# Side-chain swaps in an antibody against a Thermococcus nucleotidyltransferase

The target is a nucleotidyltransferase from Thermococcus: MSRAKVRSFGFEELLGEILKEGLFWAALGRPSEVMPFLRGKLLSNGIGVEGGRREYLEYLLDDLERFYKRVSWSDEIDERHWKALRSFHRDIVSVISSERA

The starting antibody Fv, numbered sequentially along its heavy (HC) and light (LC) chains: VH: DVQLQESGPSLVKPSQTLSLTCSVTGDSITYLDWSWIRKFPGNRLEYMGFVSISGSSTYNPSLKSRISITRDTSKNQYYLDLNSVTTEDTATYYCANKRLVYWGQGTLVTVSA VL: DIVLTQSPATLSVTPGNSVSLSCRASQSVDLMLHWYQQKSHESPRLLIKYAFLLESGIPSRFSGSGSGTDFTLSINSVETEDFGMYFCQQDDDDPYTFGGGTKLEIK

Every structure and binding outcome here comes from computation, with nothing measured in the lab.

## 1. What does LC M32->D do?

Computed binding goes down sharply. In the starting design, our first parent, this CDR-L1 methionine rests against target K83. Aspartate might seem a natural partner for lysine, but the variant cannot be placed reliably. The site may need a longer, nonpolar side chain.

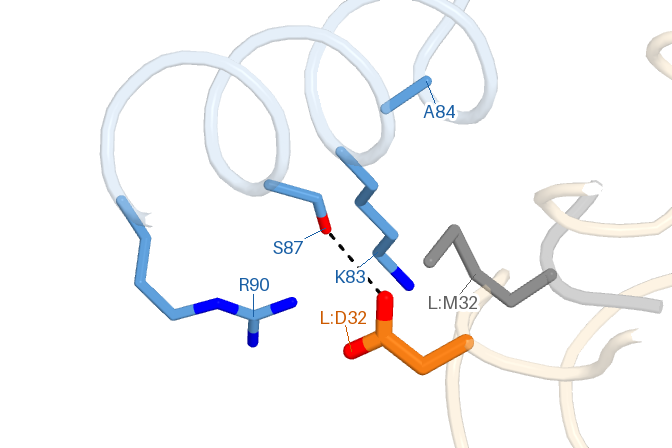
LC M32->D, old side chain gray and new orange, with target K83, A84, S87 and R90 in blue. In every panel, a dashed line is a polar contact in that particular model; some don't hold up in repeat predictions, and the text doesn't count them.

## 2. How does HC Y31->L fare?

The swap is predicted to diminish binding greatly. The CDR-H1 tyrosine lies against target R53 and S98, whereas leucine leaves the pose uncertain. A flat ring probably suits this surface better than a branched chain.

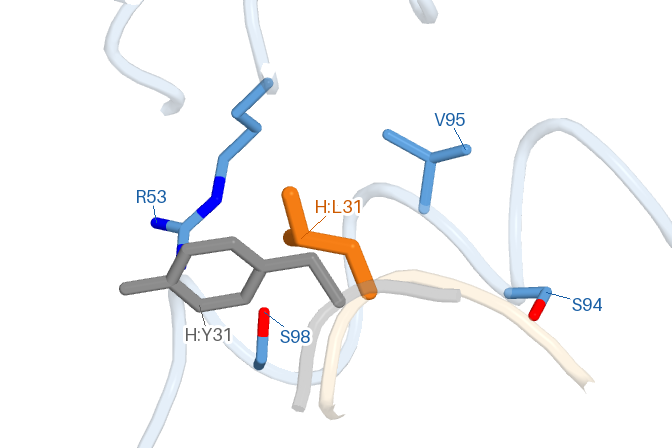
HC Y31->L with target R53, S94, V95 and S98.

## 3. Does LC D92->E matter?

Yes, computed binding goes far down. The CDR-L3 aspartate forms a salt bridge with target K83. Glutamate keeps the charge but adds a carbon, and no dependable complex emerges, suggesting that reach matters here.

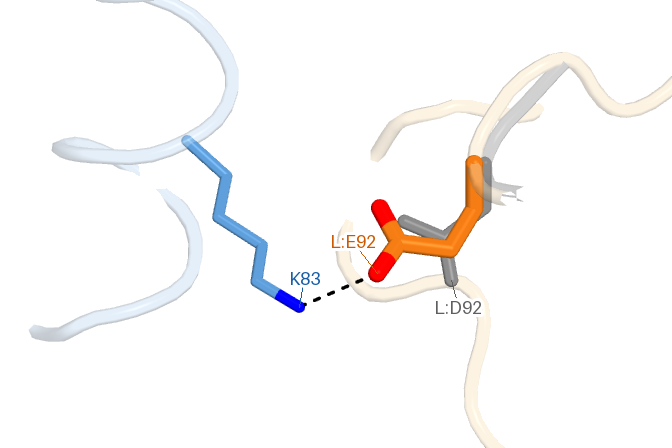
LC D92->E with target K83.

## 4. What follows from HC Y102->A?

This variant is predicted to diminish binding severely. The CDR-H3 tyrosine sits against target Y56. Alanine removes the ring and presumably that aromatic contact, though the resulting model is too uncertain to confirm it.

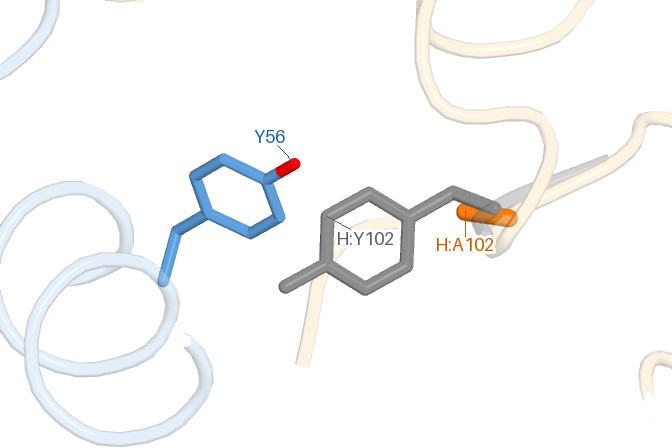
HC Y102->A, overlaid on the parent's pose, with target Y56.

## 5. What about HC L32->V?

Computed binding goes down. Both side chains touch target Y56 from CDR-H1, but the shorter valine may fit less snugly. HC K98 also comes near target R90, a possible source of repulsion.

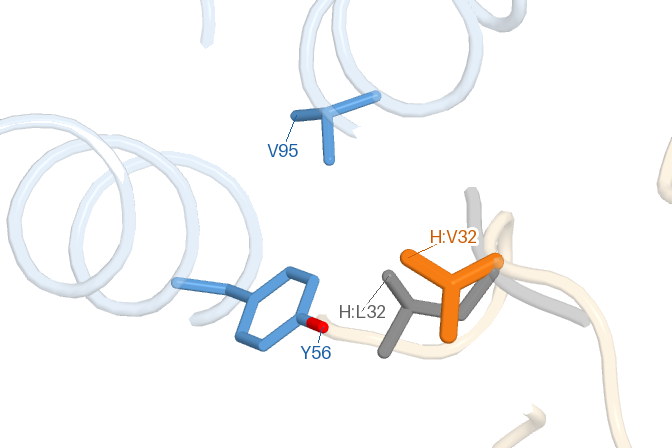
HC L32->V with target Y56 and V95.

## 6. How does HC R99->N affect binding?

It is predicted to diminish binding steeply. The CDR-H3 arginine hydrogen-bonds to target S87 and forms a salt bridge with D91, despite the nearby positive R90. Asparagine, which yields no trustworthy pose, likely lacks the necessary charge and length.

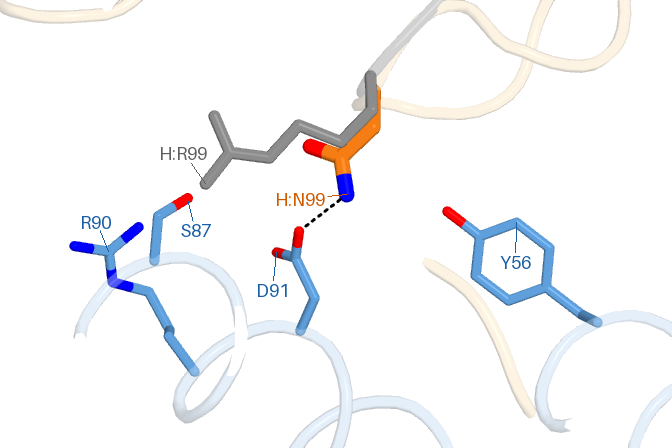
HC R99->N with target Y56, S87, R90 and D91.

## 7. What happens with LC D30->Y?

Computed binding goes up, and this variant becomes the parent. The CDR-L1 aspartate touches target R80 and forms a salt bridge with K83. Tyrosine gives up the bridge but lies across E79, R80 and K83, and that broader contact may outweigh the loss. Nearby, LC L31 gains contact with target F67, while LC D92 loses its packing against K83.

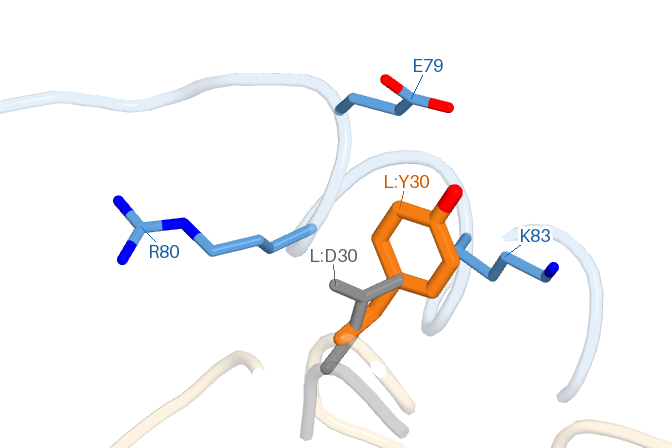
LC D30->Y with target E79, R80 and K83.

## 8. Where does LC Y30->K lead?

The swap is predicted to diminish binding heavily, and the antibody's placement becomes unclear. Lysine could pair with target E79, but it removes the ring and brings positive charge toward R80 and K83. Either effect could explain the drop.

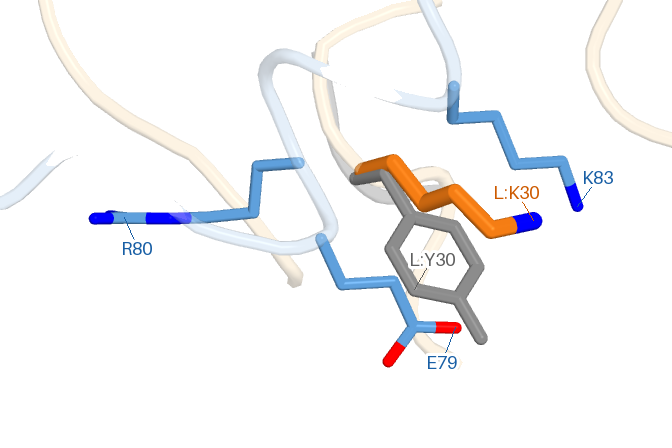
LC Y30->K, overlaid on the parent's pose, with target E79, R80 and K83.

## 9. What comes of LC F52->V?

Computed binding goes down a long way. The CDR-L2 phenylalanine nestles against target F67 and R70. Valine gives no reliable structure and is probably too small to span them.

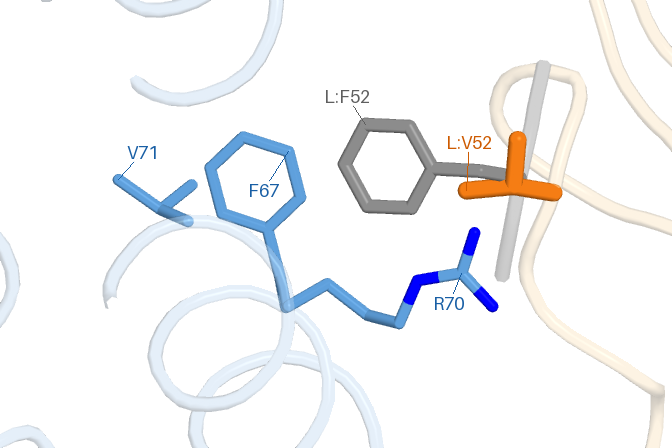
LC F52->V with target F67, R70 and V71.

## 10. How does HC V101->L / LC L31->I / LC Y50->L fare?

Together, these swaps are predicted to diminish binding greatly. In the parent, HC V101 touches target Y59, and LC L31 meets target F67, R80 and H81. LC Y50 covers target A84, S87 and F88 and hydrogen-bonds to S87, which a leucine side chain cannot do. With the pose unresolved and the swaps combined, none can be singled out.

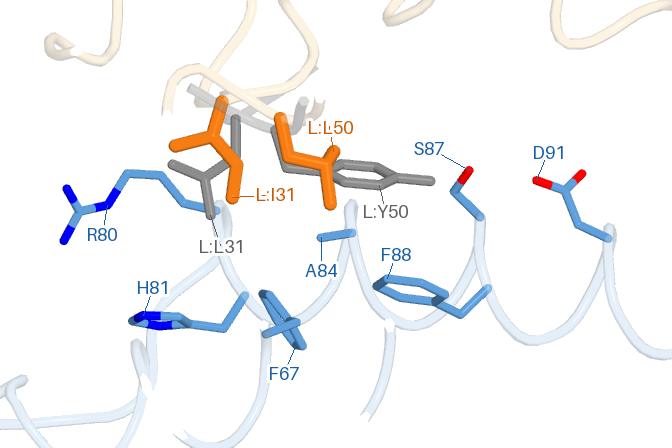
LC L31->I / LC Y50->L with target residues including F67, R80, H81, A84, S87 and F88.

## 11. What does HC Y31->F / HC S54->N / HC R99->K do?

Computed binding goes up, making this the new parent. At HC 31, phenylalanine loses the hydrogen bond tyrosine makes to the target G52 backbone, but stays against G52 and R53 and adds Y56. HC K99 keeps the bonds to target S87 and D91 without arginine's close approach to R90.

HC 54, in CDR-H2, makes no lasting contact either way. Elsewhere, HC D27 gains contact with target R53 and HC V101 with Y56, while LC L31 loses F67. Better aromatic packing and less repulsion are plausible causes, but no swap is tested alone.

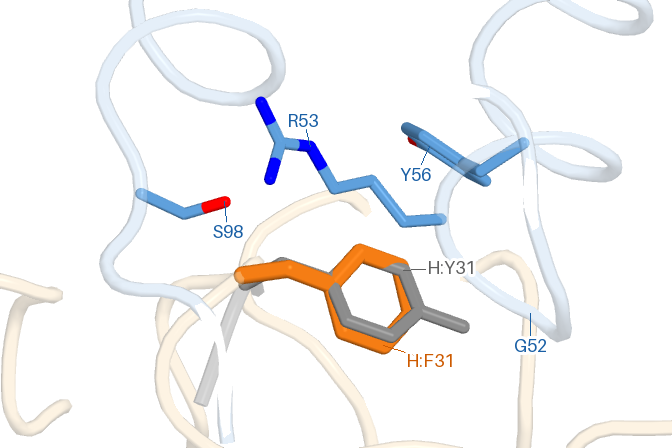
HC Y31->F with target G52, R53, Y56 and S98.

## 12. What about HC L32->Y / LC Y30->H / LC F52->I?

This combination is predicted to diminish binding sharply, leaving no credible pose. In the parent, HC L32 meets target Y56, LC Y30 spans target E79, R80 and K83, and LC F52 meets target F67 and R70. Losing the F52 ring echoes the valine variant, though the other swaps may contribute.

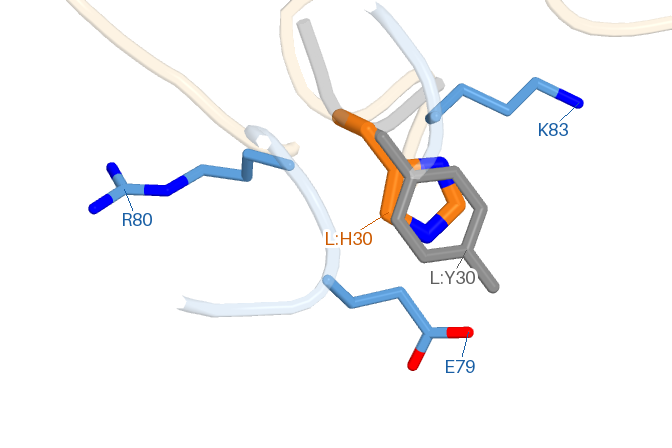
LC Y30->H with target E79, R80 and K83.

## 13. Does HC I29->M matter?

Yes, it is predicted to boost binding and is carried forward. Neither residue contacts the target steadily. However, HC T30 gains a hydrogen bond to target R53, while HC D27 loosens its hold on G52 and R53. Methionine may act indirectly by reshaping CDR-H1.

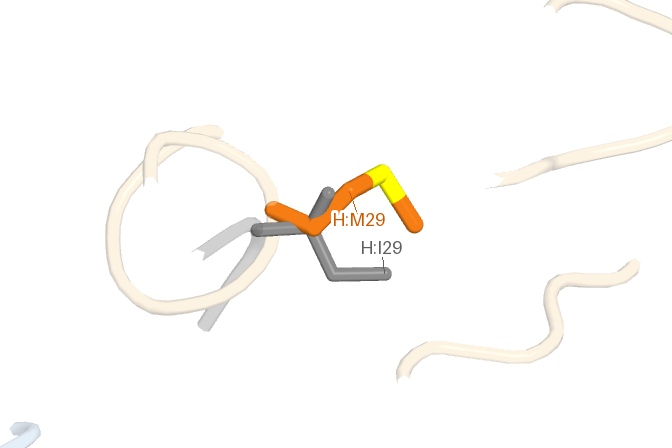
HC I29->M, with no target residue near enough to draw.

## 14. What happens with LC L54->V?

Computed binding holds about level, so the parent stays. This CDR-L2 position hydrogen-bonds to target R66 through its backbone in both designs, which probably explains why either side chain serves.

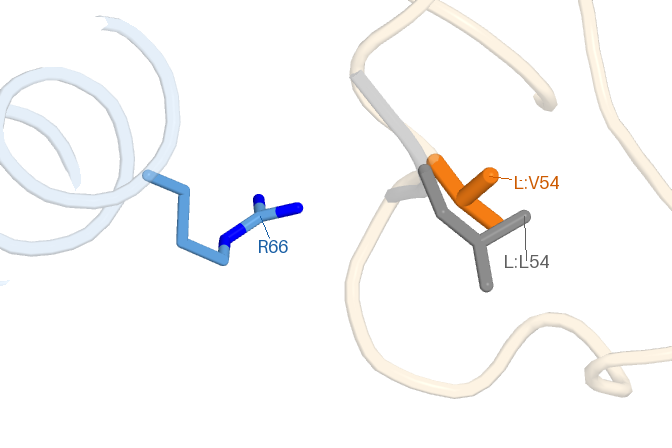
LC L54->V with target R66.

## 15. How does HC F31->R affect binding?

Computed binding goes far down. Phenylalanine now contacts target G52, R53, Y56 and V95. Arginine gains a salt bridge to target E99, but of those neighbors retains only R53, a like charge. LC L53 also loses contact with target D63. The new bridge apparently cannot repay the lost packing and added repulsion.

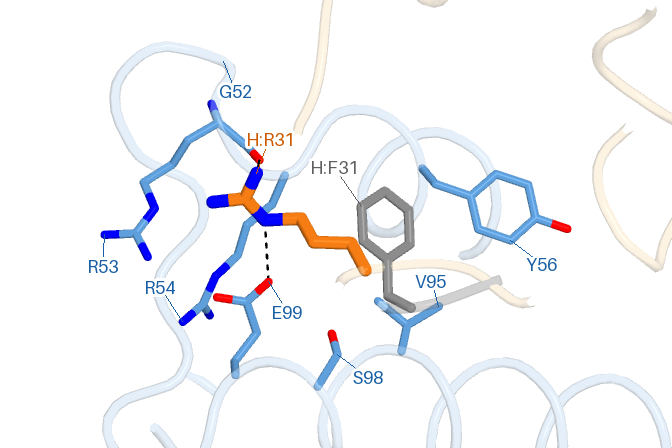
HC F31->R with target residues including G52, R53, Y56, V95 and E99.

## 16. What comes of HC D27->E / HC V101->F / LC F52->E?

The set is predicted to diminish binding greatly, despite new contacts. HC E27 hydrogen-bonds to the backbone of target G52, a residue the aspartate only grazes. HC F101 reaches target Y56 as well as Y59, and LC E52 forms a salt bridge with target R70 but abandons F67.

HC I53 gains contact with target S94, while HC K99, HC Y102 and LC L53 lose packing against target D91, Y56 and D63, respectively. The lost packing may dominate, though the cause is not isolated.

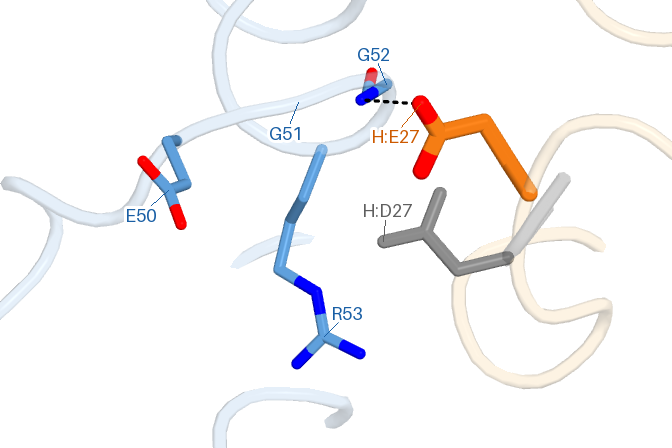
HC D27->E with target E50, G51, G52 and R53.

## What does this target want from a binder?

The best design is variant 13, carrying HC I29->M / HC Y31->F / HC S54->N / HC R99->K / LC D30->Y. Its computed binding is far above that of the start, and its interface is confidently modelled.

Its sequence: VH: DVQLQESGPSLVKPSQTLSLTCSVTGDSMTFLDWSWIRKFPGNRLEYMGFVSINGSSTYNPSLKSRISITRDTSKNQYYLDLNSVTTEDTATYYCANKKLVYWGQGTLVTVSA VL: DIVLTQSPATLSVTPGNSVSLSCRASQSVYLMLHWYQQKSHESPRLLIKYAFLLESGIPSRFSGSGSGTDFTLSINSVETEDFGMYFCQQDDDDPYTFGGGTKLEIK

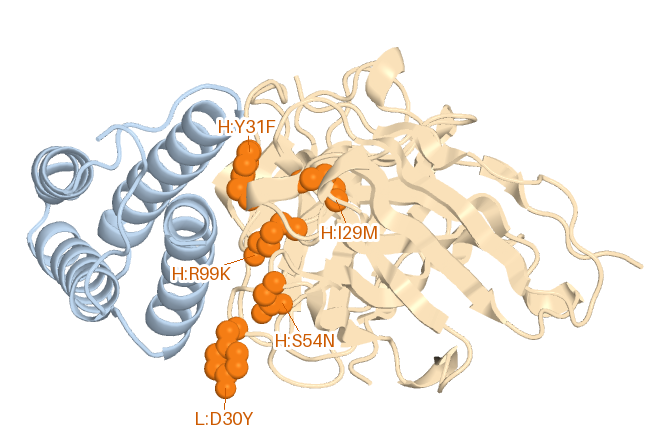
The final complex, target pale blue and antibody pale orange, with side chains that differ from the start as orange spheres.

The predictions favor aromatic rings laid against the target's helices: HC F31 and HC Y102 around target Y56, LC F52 against F67 and R70, and LC Y30 across E79, R80 and K83. LC Y50 also covers target A84, S87 and F88, though it is never swapped alone. HC L32 and LC M32 supply nonpolar contact, and methionine at HC 29 seems to help indirectly.

Among charged residues, the models favor a long, positive side chain at HC 99 for target D91 and a short, negative one at LC 92 for target K83. They disfavor shrinking the rings, placing positive charge at HC 31 or LC 30 beside the target's basic residues, and giving up broad packing for a new salt bridge.